The target is a DinB family protein from Actinomycetes: MTRPSEILGSVVAASEREQLETFLDYLRDAVVRKVRGVSEEDARRSPVPSGTNLGGLIKHLRWVELGGFAQQIGQIPAAELPTPPWTDADPEADLRLEPNEKLDDVIGAYQAECDRSREIAAQHSLDYAPRGSELTLRWVYLHLILETGRHAGHADILREMIDGSVGD

The starting binder is a 68-residue minibinder: RIFTKEERRELKKLGRKMRDLRFARMAGADPDEVERIFQEIRAEFAAVLGEPLTDDPSELMAIAWHFL

Predicted complex (target, then binder):
């Protein structure tokens, strides 16, 4: 029984905010479903030359959430936020689940950041842009939907290559 | 167009530098220093993309977001 497509259908006539929220939550859930339940070893496997793996995708998406909502909309100073894993020497560090990182912790950090994103977004209209910023909350929703959707598709393929699972 | 792995890495670095510069500006960094760094990042973006970019900061930020 499909639940994801029924979720999106429930908002066809809803407000713009409800549609944006529902589309992003649908994709957030899709990524978690594709990453959850694989072994620690499989979460680190990369069937592609870039080294991208399932654990790395959801790790990366935590930082995309944080950048869009906490930093951009919420204006939370970098000193009050977690230290990012990347450097100039290793700009793709956020796309790899390292041996010392546990998959369930990375999933939990992503979901906690999504909760913070929801709290921040609830405080503002879609037309809100912080002082000195060109990017509205509406734009940030659209960007997160785009980014999360792309990586959900990447996760679909990676999961299929690892264990043959298909579907959303 | 399609980017090589090395081009993607460079664009991601530049996108993060642009984002950090914006947050520094919002935090009150010296406007002349912000402008100087902005033009450096813009020039590096243009070099990797193989085309000139406008001086529009919002367009560059949208481009930067694509690579983050």
């Amino acid at each position: 029984m499909t639940r994801p497509s029924e979720i999106l259908g429930s908002v066809v006539a809803a407000s713009e905010r409800e549609q944006l929220e529902t589309f992003l939550d649908y994709l957030r859930d899709a990524v978690v479903r594709k990453v959850r339940g694989v072994s620690e070893e499989d979460a680190r496997r990369s069937p592609v030359p870039s080294g991208t793996n399932l654990g790395g995708l959801i790790k990366h998406l935590r930082w995309v959430e944080l950048g869009g909502f906490a930093q951009q909309i919420g204006q939370i100073p970098a000193a009050e936020l977690p230290t990012p894993p990347w450097t100039d020497a290793d700009p793709e560090a956020d796309l790899r689940l390292e041996p010392n990182e546990k998959l369930d912790d990375v999933i939990g950090a992503y979901q906690a950041e999504c909760d913070r994103s929801r709290e921040i977004a609830a405080q503002h209209s879609l037309d809100y842009a912080p002082r000195g910023s060109e990017l509205t909350l509406r734009w940030v929703y659209l960007h997160l939907i785009l980014e999360t959707g792309r990586h959900a598709g990447h996760a679909d393929i990676l999961r299929e290559m690892i264990d043959g699972s298909v579907g959303d | 167009r399609i980017f090589t792995k090395e081009e993607r890495r460079e664009l991601k670095k530049l996108g993060r530098k642009m984002r950090d510069l914006r947050f520094a500006r919002m935090a009150g960094a010296d406007p002349d220093e912000v402008e100087r760094i902005f033009q450096e990042i813009r020039a590096e973006f243009a070099a990797v993309l193989g085309e000139p970019l406008t001086d529009d900061p919002s367009e560059l930020m949208a481009i930067a977001w694509h690579f983050l």

At one end of the site, a target loop presents Trp86 and Pro91 among the acidic Asp88, Glu92 and Asp94. The binder's first helix faces it with Arg9, Lys12, Lys13, Arg16 and Lys17, then runs past target Gln71, Gln72 and Gln75. Its third helix sets Ser58 beside target Glu134 and Trp65 against a patch that includes target Trp139 and His143.

All structures here are predicted, and the binding outcomes are computed from them rather than measured. Each mutant is made from the best design so far, the parent sequence.

## Mutant 1: p.Arg16His

The p.Arg16His mutant is predicted to perform better than the starting binder. Arginine lies against target Trp86, hydrogen-bonds to the Pro91 backbone and forms a salt bridge with Asp94. Histidine gives up the bridge, keeps the rest and also rests on Pro91, while binder Lys12 settles against target Pro91 and Glu92. A compact ring may simply fit this loop more closely. The mutation is carried forward.

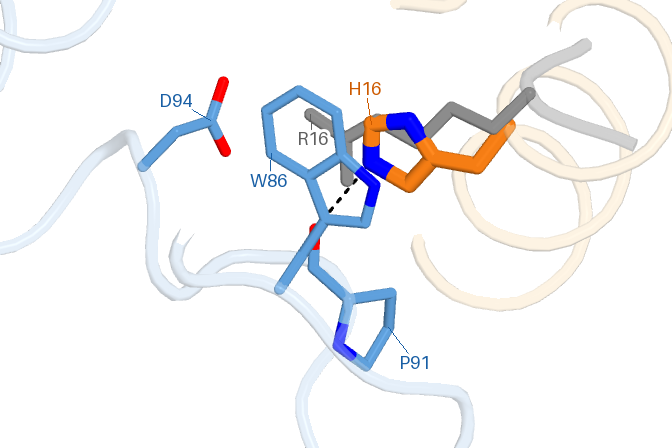
The p.Arg16His site, with the old side chain gray, the new one orange, and target Trp86, Pro91 and Asp94 blue. Here and below, any dashes link polar atoms that lie close in one sampled model; the text follows the consensus of the predictions, so the two can differ.

## Mutant 2: p.Leu68Ile

According to the prediction, p.Leu68Ile makes the binder no better or worse at holding the target. The terminal leucine only grazes target His60 and Asp94, and its isomer still brushes His60, so little changes. Leu68 stays.

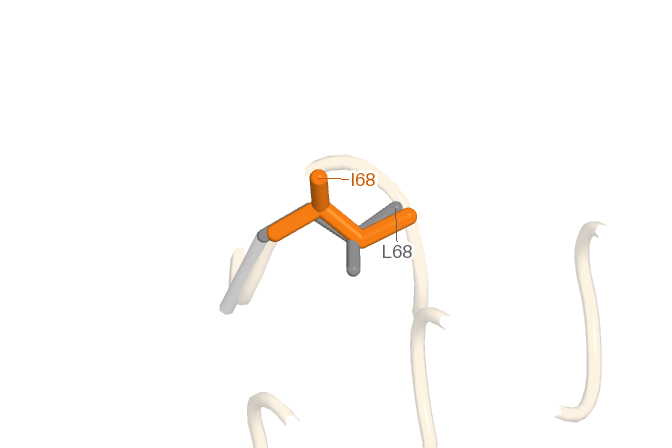
The p.Leu68Ile site, with no target residue near enough to draw.

## Mutant 3: p.Phe23Thr

The model says p.Phe23Thr leaves the interface about as strong as before. Phenylalanine leans on target Gln71 and Gln72, whereas the small, polar threonine only just reaches Gln71 and Ala78. The ring's packing apparently adds little, and the parent sequence stands.

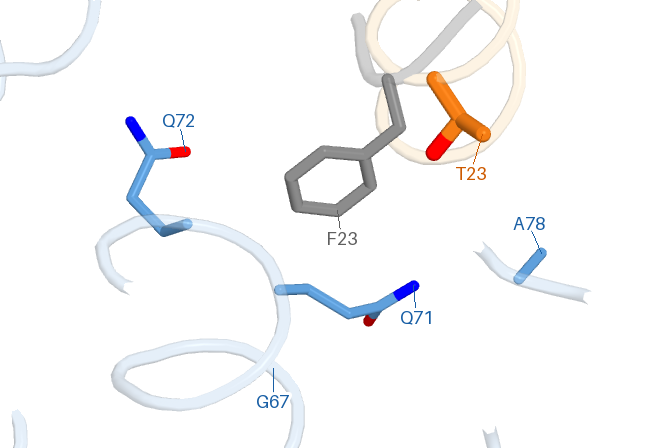
Mutation p.Phe23Thr beside target Gly67, Gln71, Gln72 and Ala78.

## Mutant 4: p.Ser58Glu

Predicted binding strength for p.Ser58Glu seems level with the parent sequence. Serine sits against target Glu134. Glutamate adds contact with Ser133 and a hydrogen bond to the Glu134 backbone, but also brings like charges together. Those effects may cancel, and Ser58 is retained.

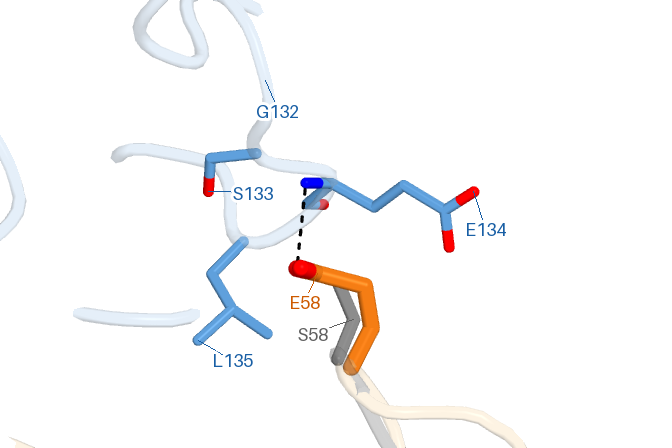
Mutation p.Ser58Glu beside target Gly132, Ser133, Glu134 and Leu135.

## Mutant 5: p.Lys12Met

With p.Lys12Met, the computed outcome for binding is a decline. Methionine preserves lysine's packing against target Pro91, Glu92 and Leu95 but cannot form its salt bridge to Asp94. Because the side chains are similar in size, this suggests that the charge matters. Lys12 stays.

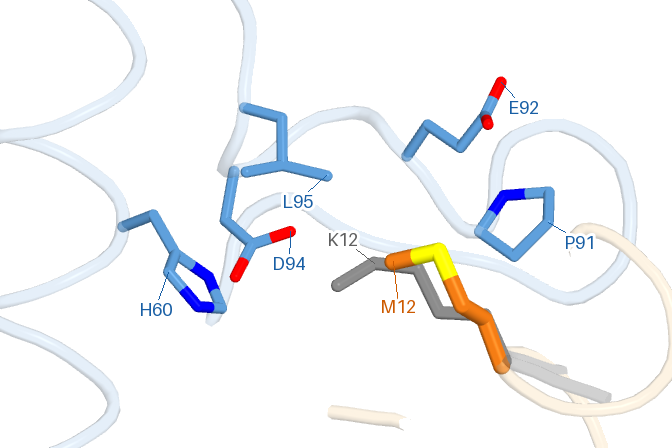
Mutation p.Lys12Met among target His60, Pro91, Glu92, Asp94 and Leu95.

## Mutant 6: p.His16Glu

Against the target, the p.His16Glu form is predicted to perform far worse than the parent sequence. Glutamate still touches target Trp86 and Pro91, but it loses the hydrogen bond to the Pro91 backbone and puts a negative charge near Asp94. Repulsion from this acidic loop probably contributes to the large drop. His16 remains.

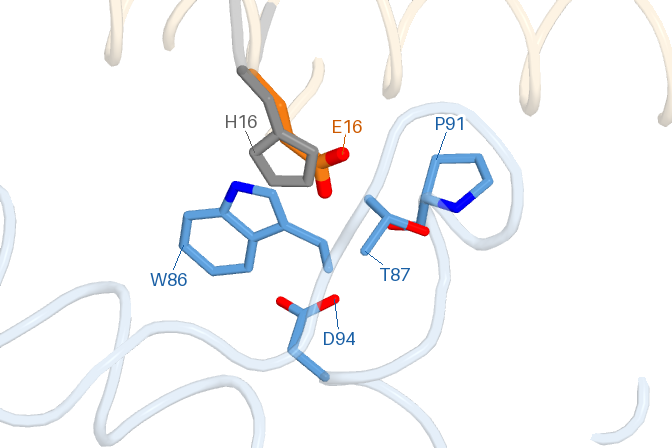
Mutation p.His16Glu beside target Trp86, Thr87, Pro91 and Asp94.

## Mutant 7: p.Arg9Glu, p.Arg25Asn, p.Ser58Thr

The mutant combining p.Arg9Glu, p.Arg25Asn and p.Ser58Thr performs worse in the model than the parent sequence. Binder position 9 loses its hydrogen bond to the target Ala89 backbone, and its salt bridge with Glu92 becomes a meeting of like charges. Binder Asn25 lacks arginine's bond to the target Gly132 backbone, while binder Thr58 gains a hydrogen bond to target Glu134. The charge reversal is a plausible culprit, but its effect is not isolated. None of the three is kept.

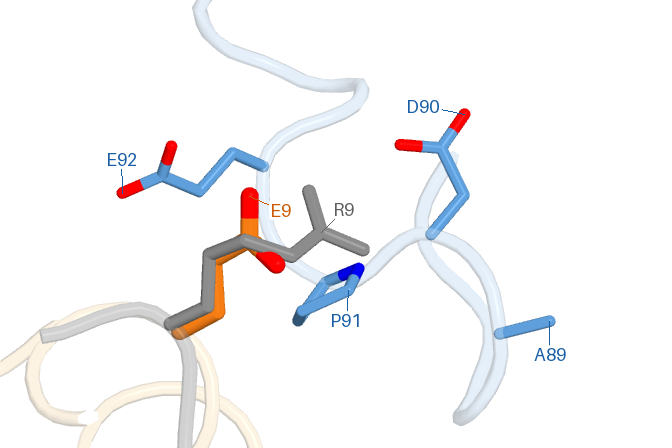
Mutation p.Arg9Glu beside target Ala89, Asp90, Pro91 and Glu92.

## Mutant 8: p.Lys13Arg

By the prediction, p.Lys13Arg neither tightens nor loosens the binder's hold. Both side chains lie along target Asp88 and Pro91. Arginine gains a salt bridge to Asp88 as binder Lys17 loses its own, which looks like an even trade. The parent sequence is unchanged.

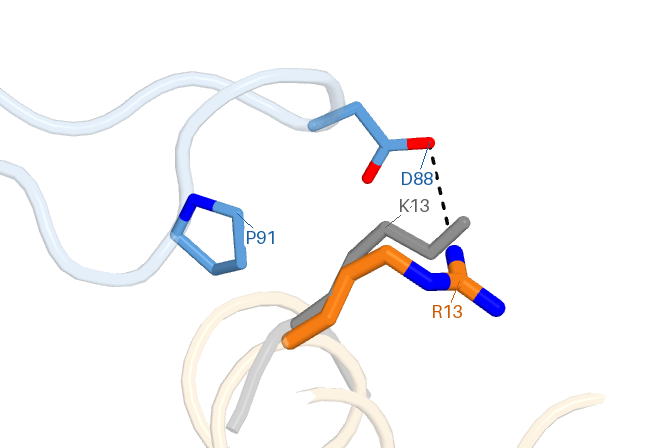
Mutation p.Lys13Arg beside target Asp88 and Pro91.

## Mutant 9: p.Lys13Gln, p.Arg19Met, p.Arg22Ile

The model says p.Lys13Gln, p.Arg19Met and p.Arg22Ile together leave binding about the same. Glutamine stays against target Pro91 and hydrogen-bonds to the Asp88 backbone. Methionine gives up arginine's contacts with target Gln71 and Trp86, and isoleucine those with Gln72, Ser133 and Leu135. New packing by binder Met61 and Trp65, against target Gln72 and Gly68 respectively, may compensate. The set is not adopted.

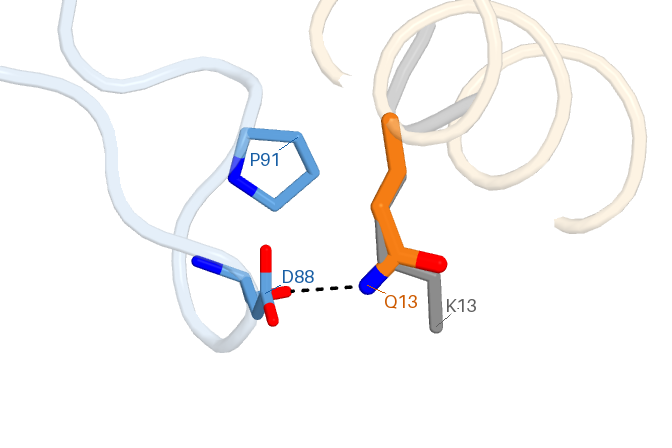
Mutation p.Lys13Gln beside target Asp88 and Pro91.

## Mutant 10: p.Phe23Ala

Computed binding strength for p.Phe23Ala is level with the parent sequence. Cutting the side chain back to a methyl group removes its contacts with target Gln71 and Gln72. As with threonine, the ring appears dispensable, though without a gain the mutation is set aside.

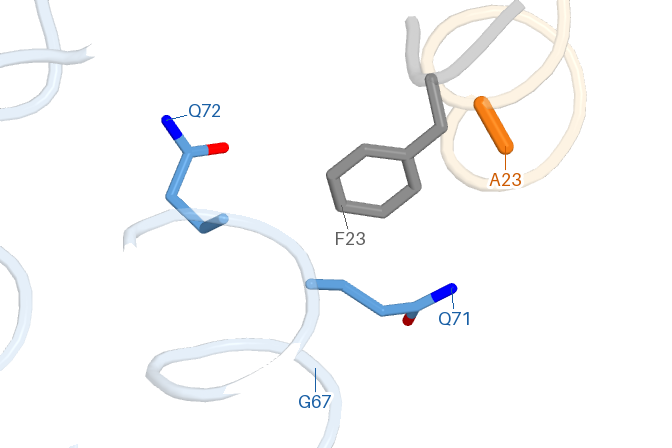
Mutation p.Phe23Ala near target Gly67, Gln71 and Gln72.

## Mutant 11: p.Trp65Met

The third helix receives p.Trp65Met, and the predicted outcome is an improvement. In the parent sequence, tryptophan contacts target Gly67 and Trp139. Methionine keeps Trp139 and reaches Gln72 and His143, so a flexible, nonpolar chain may suit this patch better than a rigid indole. Contacts also shift along the first helix, where binder Phe23 gains target Pro77 and Ala78 while binder His16 loses its hydrogen bond. Met65 joins the parent sequence.

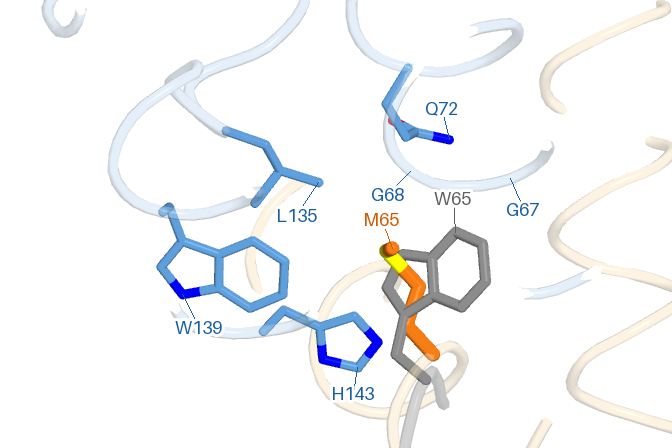
Mutation p.Trp65Met among target Gly67, Gly68, Gln72, Leu135, Trp139 and His143.

## Mutant 12: p.Lys13Arg

With Met65 in place, the p.Lys13Arg form is expected to perform on a par with the parent sequence. Arginine matches lysine's contacts with target Asp88 and Pro91, this time without a salt bridge. Binder His16 recovers its bond to the target Pro91 backbone, to no evident benefit. The mutation is not taken up here.

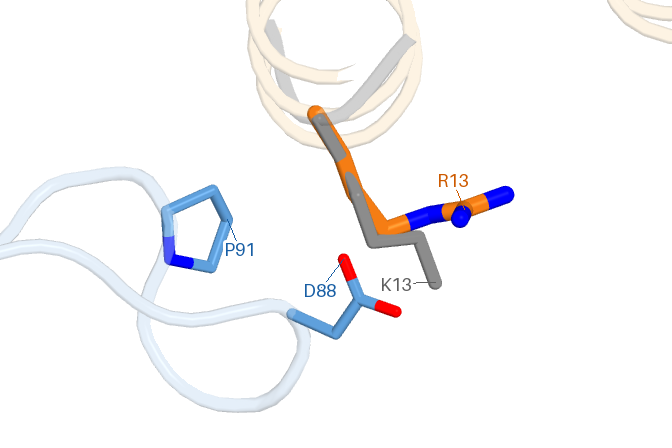
Mutation p.Lys13Arg with target Asp88 and Pro91.

## Mutant 13: p.Phe23Ala

On the same background, p.Phe23Ala performs about as well as the parent sequence in the prediction. The ring now has more to lose, touching target Gln71, Pro77, Ala78 and Leu81, and alanine holds none of them. Even this broader contact seems to contribute little. The parent sequence stands.

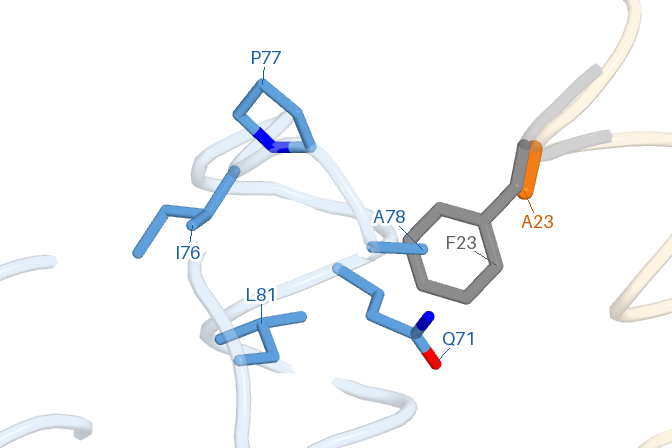
Mutation p.Phe23Ala near target Gln71, Ile76, Pro77, Ala78 and Leu81.

## Mutant 14: p.Arg22Gln

According to the prediction, p.Arg22Gln makes the binder better at holding the target. From the first helix, arginine hydrogen-bonds to target Gln72, whereas glutamine bonds to both Gln71 and Gln72. An amide can both donate and accept hydrogen bonds, which may suit these neighboring amides. Gln22 is carried forward.

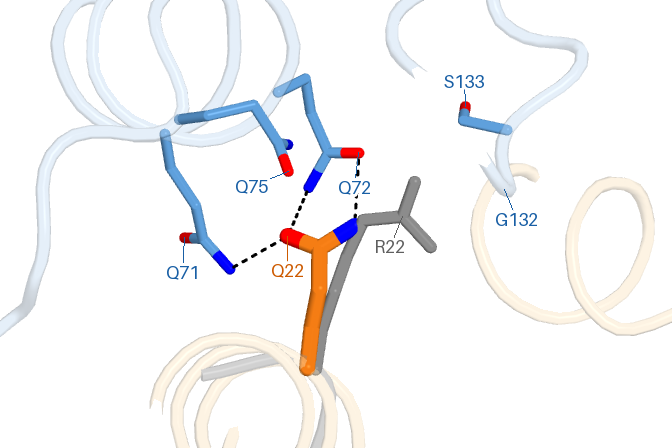
Mutation p.Arg22Gln among target Gln71, Gln72, Gln75, Gly132 and Ser133.

## Mutant 15: p.Arg9Tyr, p.His16Val, p.Phe23Tyr

The model says p.Arg9Tyr, p.His16Val and p.Phe23Tyr together weaken the interface greatly. Binder Tyr9 lies against target Pro91 and Glu92 but lacks arginine's bond to the Ala89 backbone. Binder Val16 keeps target Trp86 and loses Pro91, while binder Tyr23 keeps target Gln71 and Ala78 and loses Pro77 and Leu81. Given the tolerance at position 23, suspicion falls on the other two mutations, though neither is tested alone. All three are dropped.

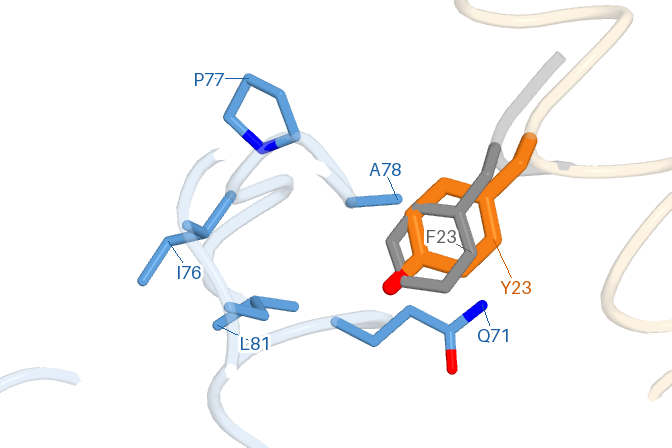
Mutation p.Phe23Tyr near target Gln71, Ile76, Pro77, Ala78 and Leu81.

## Mutant 16: p.Lys13Arg, p.Phe23Leu, p.Asp56Asn

With p.Lys13Arg, p.Phe23Leu and p.Asp56Asn, predicted binding strength is higher than for the parent sequence. Arginine keeps the contacts with target Asp88 and Pro91, and leucine retains only Gln71 from the ring's partners. In a binder loop, Asp56 sits close to the like-charged target Glu134, and asparagine replaces that pairing with a hydrogen bond. Relief of repulsion is an appealing explanation, but no mutant separates it from the other changes. All three enter the parent sequence.

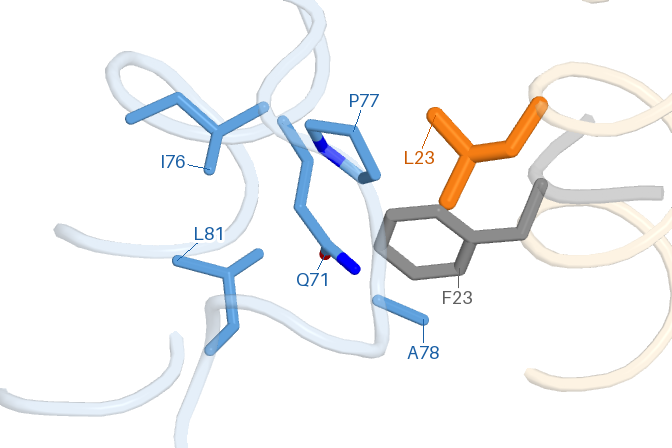
Mutation p.Phe23Leu near target Gln71, Ile76, Pro77, Ala78 and Leu81.

## Mutant 17: p.Lys5Asp

For p.Lys5Asp, the computed outcome is essentially no change. Lysine, early in the first helix, only skims target Pro49 and Ser50, and aspartate makes no lasting contact. Binder Arg9 loses its bonds to target Ala89 and Glu92, but binder Arg8 takes over the Glu92 salt bridge, perhaps covering the loss. Lys5 stays.

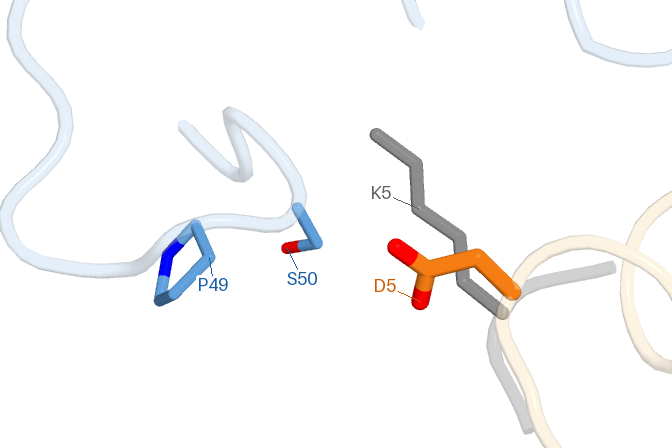
Mutation p.Lys5Asp near target Pro49 and Ser50.

## Mutant 18: p.His16Gln

The p.His16Gln form is predicted to perform worse than the parent sequence. Glutamine reproduces histidine's packing against target Trp86 and Pro91 and its hydrogen bond to the Pro91 backbone, so the local contacts do not explain the decline. The ring's shape may matter, as may the lost contact between binder Met26 and target Pro130. His16 is retained.

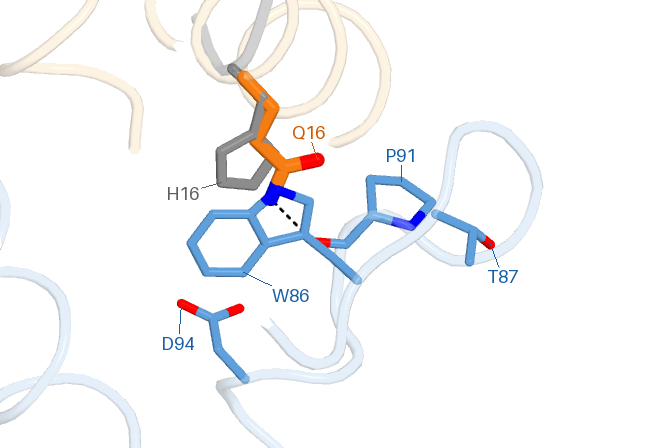
Mutation p.His16Gln beside target Trp86, Thr87, Pro91 and Asp94.

## Mutant 19: p.Leu68Val

Against the target, p.Leu68Val fares worse in the model than the parent sequence. Leucine and valine both make only glancing contact with target His60 and Asp94, leaving no clear reason why valine costs something when isoleucine does not. Leu68 remains.

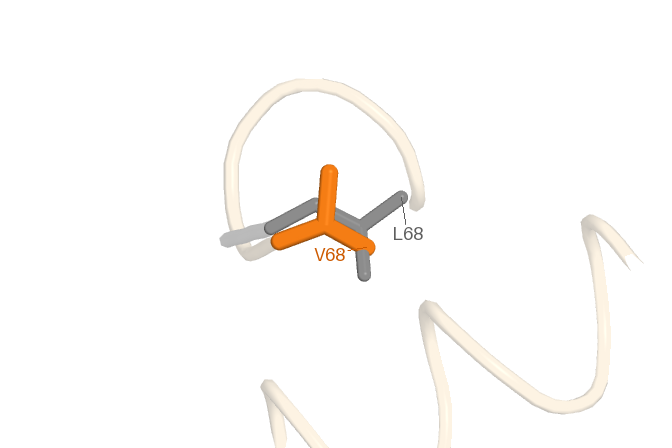
The p.Leu68Val site, with no target residue near enough to draw.

## The resulting binder

The best design overall is mutant 16: RIFTKEERRELKRLGHKMRDLQLARMAGADPDEVERIFQEIRAEFAAVLGEPLTDNPSELMAIAMHFL

It carries p.Lys13Arg, p.Arg16His, p.Arg22Gln, p.Phe23Leu, p.Asp56Asn and p.Trp65Met. It is predicted to bind far better than the starting binder, and its interface is modelled with confidence.

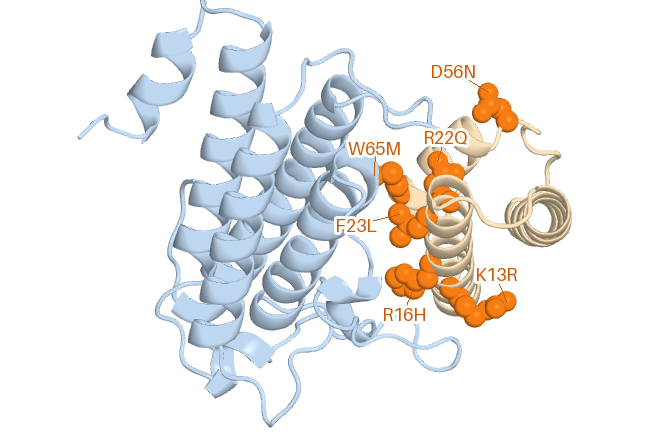
The whole final complex, with the target pale blue, the binder pale orange and side chains that differ from the start as orange spheres.

## What this target wants

Along the target's acidic loop, the predictions favor a positively charged first helix, with binder Lys12 paired to target Asp94 and, less certainly, binder Arg9 to target Glu92. Binder position 16 is the exception, since histidine against target Trp86 and Pro91 outperforms arginine, glutamine and especially glutamate.

On the third helix, the predictions prefer flexible methionine to tryptophan at position 65, against target Trp139 and His143. They also prefer glutamine to arginine at binder position 22, although its hydrogen bonds vary between models. Neutral binder Asn56 beside target Glu134 is supported only as part of a combination.

Binder positions 5, 13 and 23 appear tolerant of the changes tried. The changes to avoid, on these predictions, are removing the charge at position 12, replacing His16, shortening Leu68 to valine, and pointing acidic side chains at target Asp94 or, probably, Glu92.